# Fitting a nanobody to a KEOPS complex subunit

The surface this nanobody covers has two parts: β-strands, with charged residues on and near them, and a helical face rich in nonpolar side chains. It belongs to a KEOPS complex subunit from Methanothrix.

Target sequence: MIYVKLIFSGSDVQEISKALEPDNLPSMNVSVQDDELIIELRAERIGTVLSTVDDLLMNIKVAEEAIGSSEV

Starting nanobody: QVQLQESGGGLVQAGGSLRLSCTTSGFTISNYGLSWFRQAPGEEREFVGAIVGSRGRTDYADSVEGRFTISRDNAKNTFYLQMNSLKTEDTAVYYCARGRREFVIVTLPEFYDVWGQGTQVTVSS

This is the structural model for those sequences.
């Protein structure tokens, strides 16, 4: 079992977290503290972890673009 | 062309302090997650801590929290690991690494695409 933690910092993390919620996997623990989105995940294979993280980073970028930042 | 080089390792007594430097070239360091890892003989590389984002958010492994501090100097293309209250368990080769993605910290070594060569830190009792 491989355990990974991702920390994404930004001003829109609450909104990004909500936008990701429909796509969250049961093996993921997603939380927000201050200006940080924290994602913890478990998988048995490294290839699964790598592709899941790549997908998460893409989805975060898409969510950022869809939300549109009121902060310049 | 992207390069990282650690320096500042050495022998230090338990309870002492040491500051490691990671000099970088070929990229803008504030745009990447930058991490320190360490490896003791016969063990896997262990996450020590990271710095990410324009605001310089840091995160640390539980074993070093409160004793180690990561900082960076964007003008010098360098980031640092300040190690205080060193213990013999901190003995390892320390590596700096650049993440594959901007603005994210990942604790798994497989997500780092550029590594330094390592610098030895030895903590004697």
């Amino acid at each position: 079992m491989i355990y990974v933690k991702l920390i994404f910092s930004g001003s829109d993390v609450q909104e990004i977290s909500k936008a990701l919620e429909p796509d969250n996997l049961p093996s993921m623990n997603v939380s927000v503290q201050d200006d940080e989105l924290i994602i913890e995940l478990r998988a048995e294979r490294i290839g699964t972890v790598l592709s899941t993280v790549d997908d998460l980073l893409m989805n975060i970028k898409v969510a950022e673009e869809a939300i549109g930042s009121s902060e310049v | 062309q992207v390069q990282l080089q650690e320096s500042g390792g050495g022998l230090v007594q338990a309870g002492g302090s040491l500051r490691l430097s990671c000099t970088t070239s070929g990229f803008t360091i504030s745009n990447y997650g930058l991490s320190w890892f360490r490896q003791a003989p016969g063990e896997e590389r262990e996450f020590v801590g990271a710095i990410v984002g324009s605001r310089g958010r840091t995160d640390y492994a539980d074993s070093v929290e409160g004793r180690f501090t990561i900082s960076r100097d964007n003008a010098k293309n360098t980031f640092y690991l300040q190690m205080n209250s060193l213990k013999t368990e901190d003995t390892a080769v320390y590596y700096c690494a650049r993440g594959r993605r901007e603005f994210v910290i990942v604790t798994l070594p497989e997500f780092y695409d550029v590594w330094g060569q390592g610098t030895q830190v030895t903590v004697s009792s």

Numbering runs sequentially along each chain, without an antibody scheme. At the start, the binder's CDR2 loop forms salt bridges with target K5, D35 and E36, while CDR3 reaches both strand and helix. All structures here are model-generated, and binding effects are predicted from them rather than measured.

Each design makes one swap in the incumbent, the best binder so far.

## Design 1: I105→Y

How does I105→Y compare with the starting nanobody in affinity?

Prediction: It outperforms the start.

In CDR3, isoleucine only grazes target K5 and I7. Tyrosine rests against I7, and backbone hydrogen bonds form from binder 105 to target I7 and from binder F103 to target S9. Better strand pairing may outweigh the lost salt bridge between binder R101 and target D54. The swap is kept.

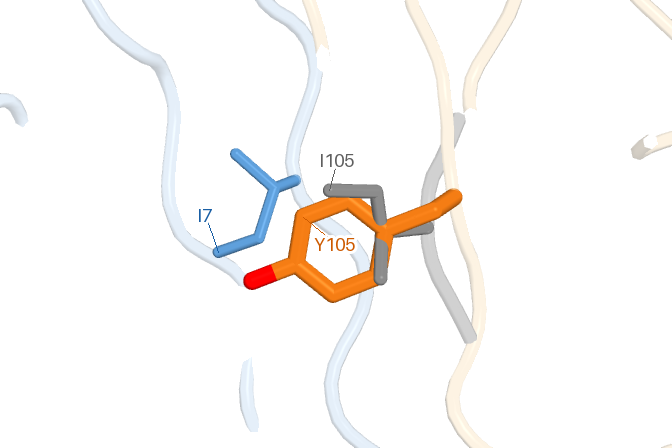
I105→Y beside target I7, with the old side chain gray, the new one orange and the target blue. Each close-up shows one of several predicted models, with close polar atoms joined by dashes; the text counts only contacts that most of the models share.

## Design 2: F103→G

Does F103→G weaken binding?

Prediction: Not weaker, just equivalent.

Glycine gives up the ring's contacts with target F8 and G10 but keeps the backbone hydrogen bond to S9, suggesting that the ring is dispensable. The incumbent stays.

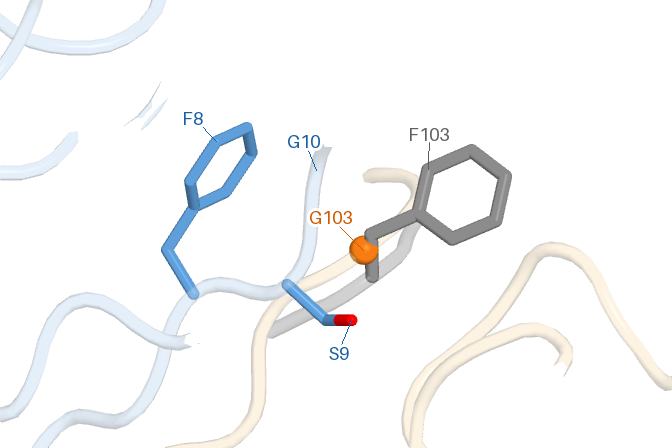
F103→G with target F8, S9 and G10.

## Design 3: F103→N

Would F103→N give a stronger or weaker binder?

Prediction: Stronger.

Asparagine loses target G10 but retains the F8 contact and the S9 backbone bond. A smaller polar group may suit this strand edge, though no new contact explains the gain. N103 joins Y105 in the incumbent.

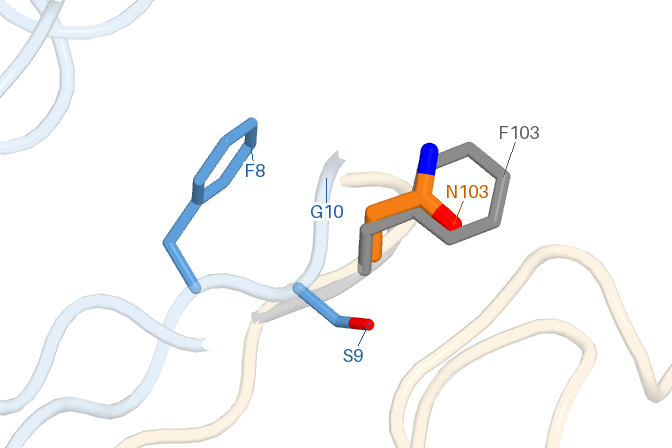
F103→N with target F8, S9 and G10.

## Design 4: R100→L

How does R100→L measure up to the incumbent?

Prediction: It matches the incumbent closely.

The salt bridge to target D54 disappears, and leucine finds no lasting partner. That charge pair therefore seems to add little here. The swap is not adopted.

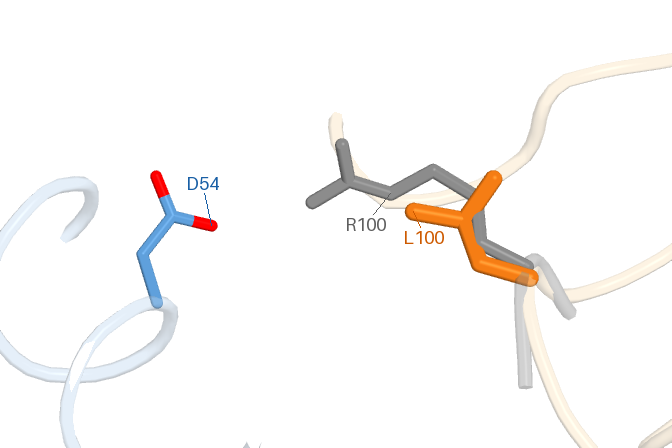
R100→L near target D54.

## Design 5: V104→W

Is the binder weaker with V104→W?

Prediction: Yes, far weaker.

Valine nestles among target L6, F8 and L57, where strand meets helix. With tryptophan, the binder cannot be placed reliably. The large ring probably overfills the space, but its contacts are uncertain.

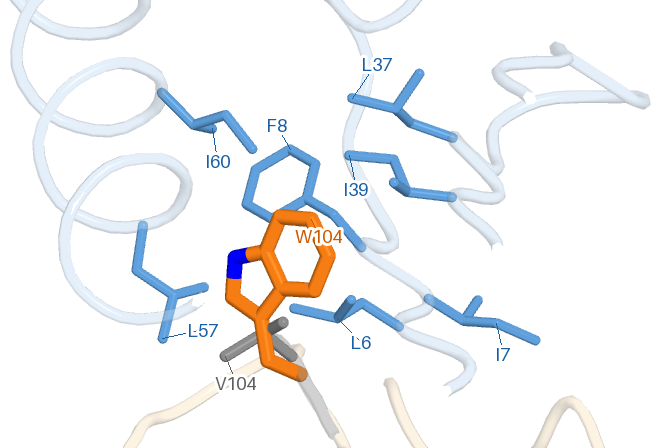
V104→W amid target residues including L6, F8 and L57.

## Design 6: R101→L

Would R101→L strengthen or weaken binding?

Prediction: Weaken it.

Both side chains touch target L57 on the helix, but only arginine donates a hydrogen bond to its backbone. Losing that polar reach may contribute to the decline.

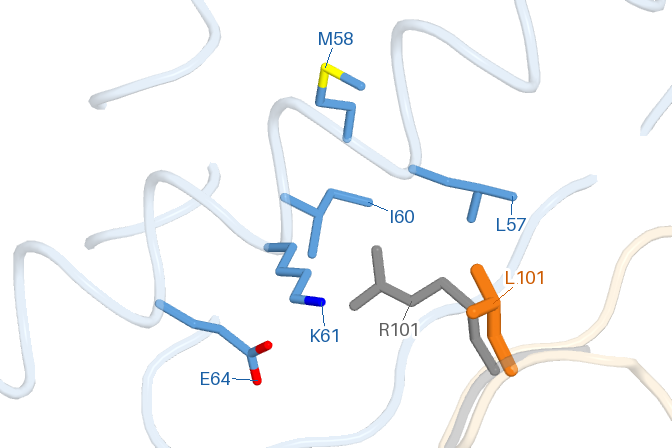
R101→L near target L57, M58 and K61.

## Design 7: E110→L

How does E110→L compare with the incumbent in affinity?

Prediction: It falls short.

Leucine keeps glutamate's contact with target L50 and adds I46, but binder F111 loses target L57. The added nonpolar contact may come at the expense of its neighbour's fit.

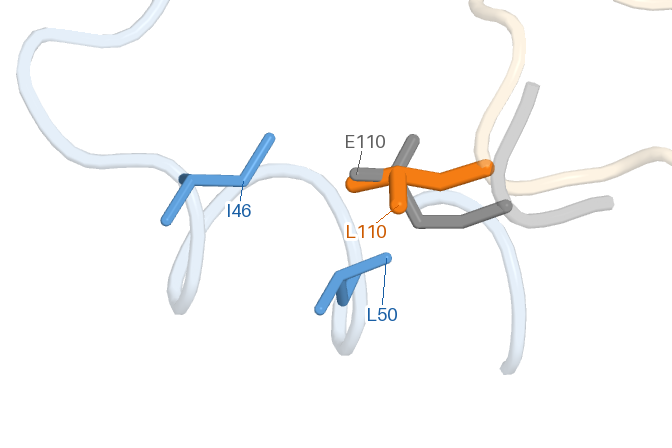
E110→L with target I46 and L50.

## Design 8: T107→D

Does T107→D make this a weaker binder?

Prediction: Yes, a weaker binder.

Like threonine, aspartate lies against target K5 and hydrogen-bonds to its backbone, so the contacts do not explain the drop. Aspartate's low preference for β-strands is one possible cause.

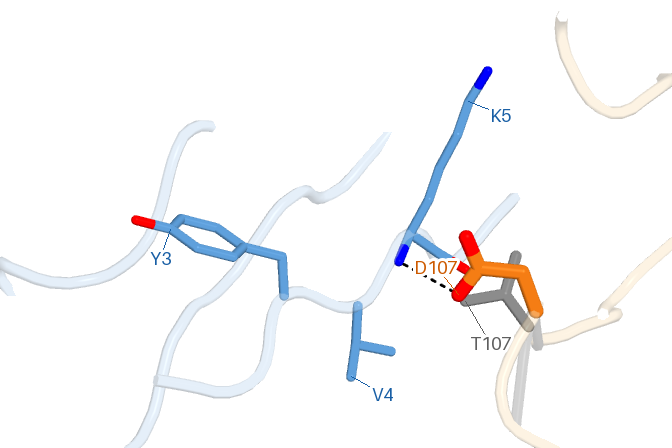
T107→D alongside target Y3, V4 and K5.

## Design 9: T107→V

With T107→V, is binding stronger or weaker?

Prediction: Weaker.

Valine resembles threonine in shape but lacks its hydroxyl. The hydrogen bonds to target K5 vanish, leaving a glancing contact with Y3, and binder F111 loses target L57. The hydroxyl may help hold this stretch in place.

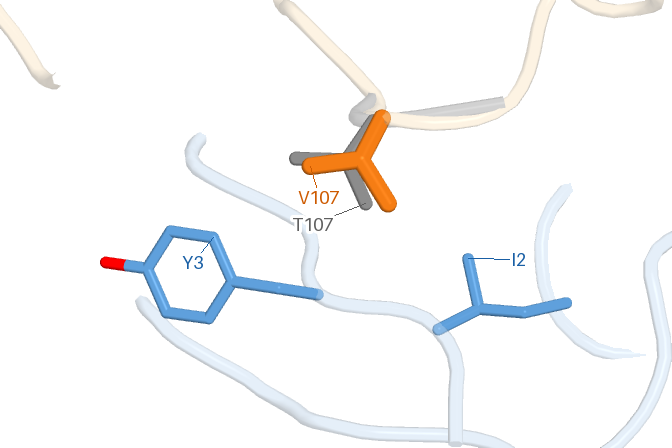
T107→V near target I2 and Y3, with the old binder overlaid on the new pose.

## Design 10: R57→H

How does R57→H, in CDR2, fare against the incumbent?

Prediction: It falls short.

Histidine still touches target E36 and adds I7, but a hydrogen bond replaces arginine's salt bridge to E36. Histidine is mostly uncharged at neutral pH, which probably suits this acidic spot less well.

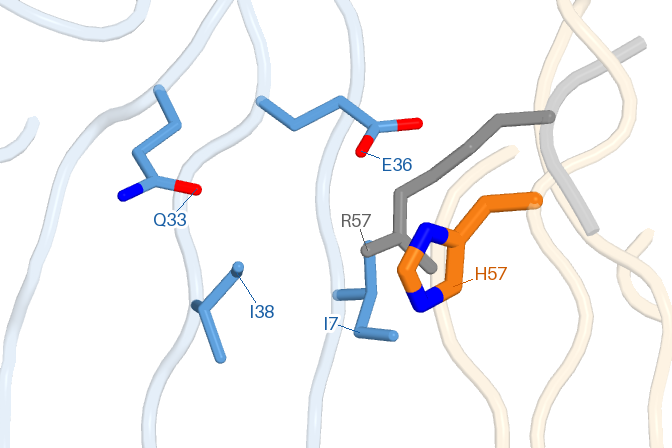
R57→H with target I7, Q33, E36 and I38.

## Design 11: V106→S

Does V106→S cost affinity?

Prediction: Yes, binding is weaker.

Valine sits against target L6 and V53. Serine instead touches V4 and hydrogen-bonds to the Y3 backbone. The binder shifts, losing its backbone bonds to target I7 and S9, which suggests that a nonpolar anchor here keeps the strands aligned.

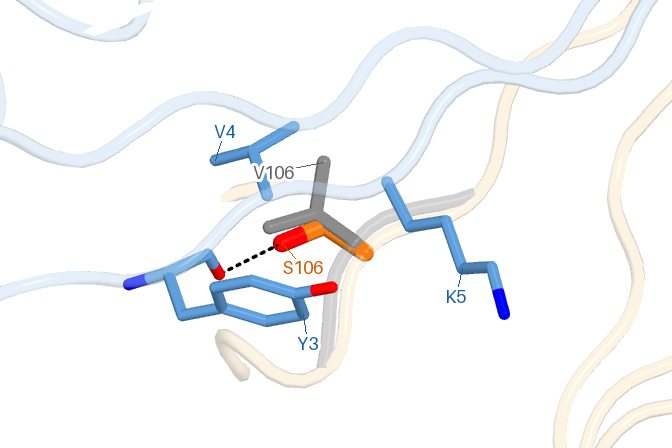
V106→S near target Y3, V4 and K5, with the old binder overlaid on the new pose.

## Design 12: N103→P

Would you expect tighter or looser binding from N103→P?

Prediction: Looser.

The target F8 contact and S9 backbone bond are lost, and proline merely brushes I7. Its constrained backbone and missing amide hydrogen probably make it a poor strand partner.

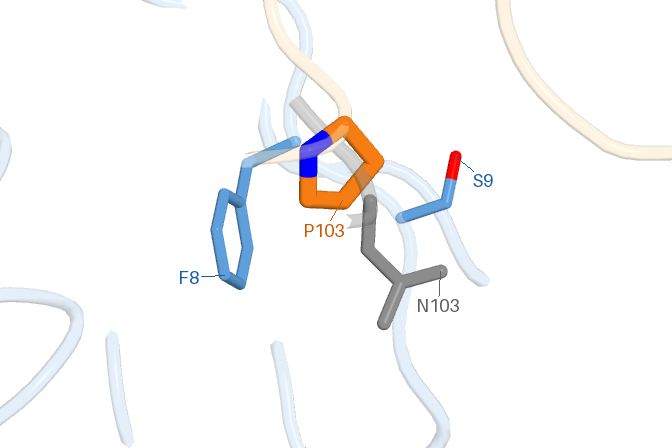
N103→P beside target F8 and S9.

## Design 13: Y105→V

How does Y105→V compare with the incumbent in affinity?

Prediction: It outperforms the incumbent by a wide margin.

Valine keeps the backbone bond to target I7 without tyrosine's side-chain contact. Binder D59 now settles against target K5 and I7, while binder V104 loses target L6 and F8. A compact, strand-favouring residue may leave room for CDR2, though neither size nor strand preference explains why tyrosine beats isoleucine. V105 is carried forward with N103.

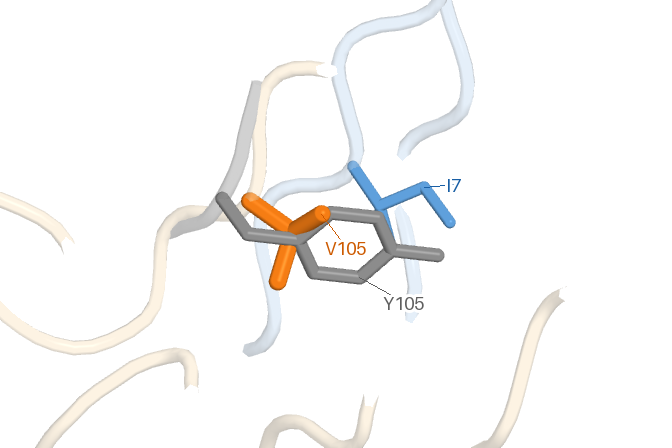
Y105→V beside target I7.

## Design 14: V104→F

Does V104→F weaken the binder?

Prediction: Yes, it does.

In this incumbent, valine contacts only target L57. Phenylalanine reaches L6 and F8 as well, yet fares worse. As with tryptophan, the likely difficulty is bulk between strand and helix.

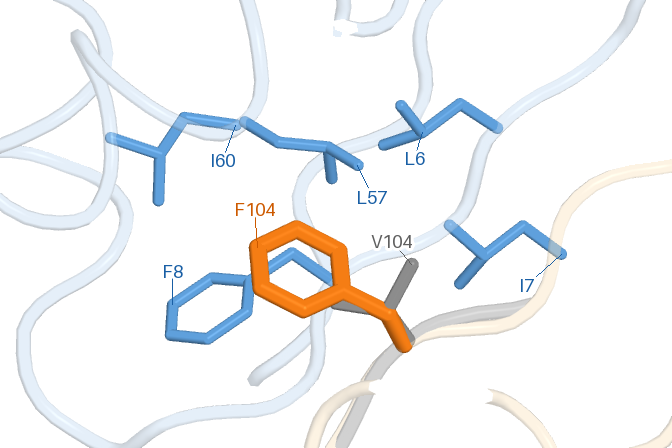
V104→F amid target L6, I7, F8, L57 and I60.

## Design 15: L108→D

Would L108→D give a stronger or weaker binder?

Prediction: Weaker.

Leucine leans on target V4, whereas aspartate meets I2 and I46 in a shifted pose. Binder R100 also loses its salt bridge to target D54. A charge is probably costly among these nonpolar side chains.

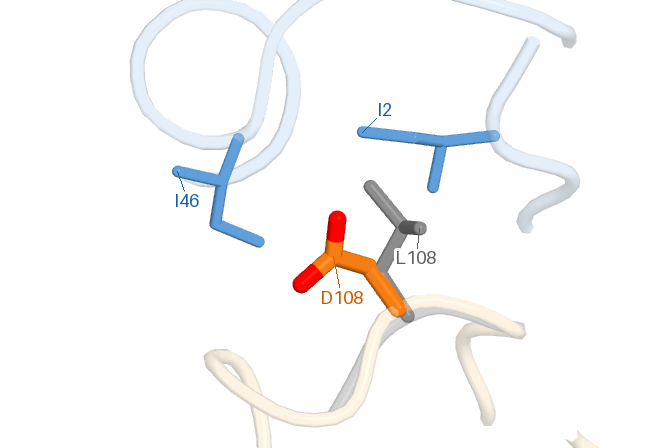
L108→D near target I2 and I46, with the old binder overlaid on the new pose.

## Design 16: R101→L alongside V105

How does R101→L compare with the incumbent now that V105 is present?

Prediction: It falls far short.

Both side chains touch target L57, and binder V104 even regains target L6 and F8, so the contacts leave the loss unexplained. Arginine's hydrogen bond from Design 6 is absent in this incumbent and cannot be the whole reason it is preferred.

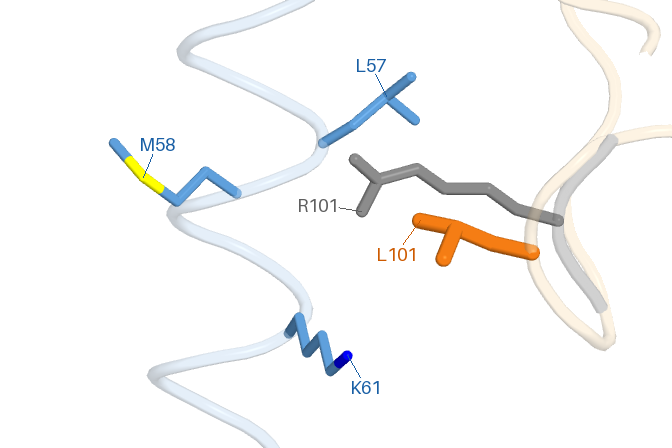
R101→L with target L57, M58 and K61.

## The resulting nanobody

Design 13 is the best overall, differing from the start by F103→N and I105→V. It is predicted to bind far better than the starting nanobody, and its interface is modelled with confidence.

Final sequence: QVQLQESGGGLVQAGGSLRLSCTTSGFTISNYGLSWFRQAPGEEREFVGAIVGSRGRTDYADSVEGRFTISRDNAKNTFYLQMNSLKTEDTAVYYCARGRRENVVVTLPEFYDVWGQGTQVTVSS

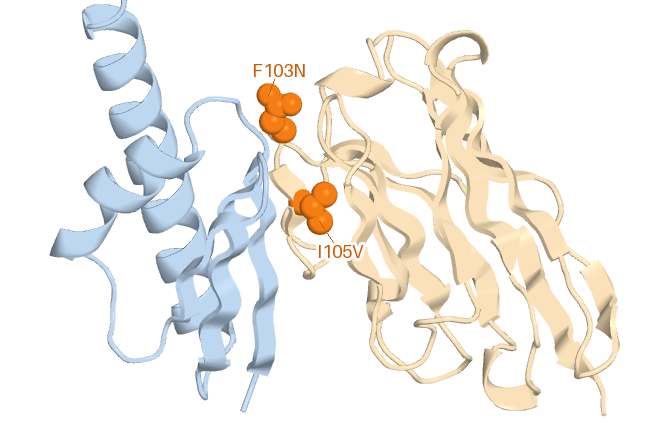
The final complex, with the target pale blue, the binder pale orange and the side chains from F103→N and I105→V as orange spheres.

## What this target wants from a binder

The predictions favour a CDR3 that pairs with the target's strand, with binder positions 103, 105 and 107 bonding backbone to backbone with target S9, I7 and K5. Of the residues tried, asparagine does best at 103, valine at 105 and threonine at 107.

Nonpolar side chains alternate with these: small valines at binder 104 and 106, then leucine at 108. Binder F111, never swapped, covers target L50, V53 and L57. Around this core, the predictions favour arginine at binder 57, facing target E36, along with arginine at binder 101 and glutamate at 110. Binder R100 appears more replaceable.

They disfavour aromatic bulk at 104, proline at 103, serine at 106, aspartate or valine at 107, negative charge at 108, and leucine at 101 or 110. Extra contact alone is a poor guide, since several swaps touch more of the target and still lower predicted affinity.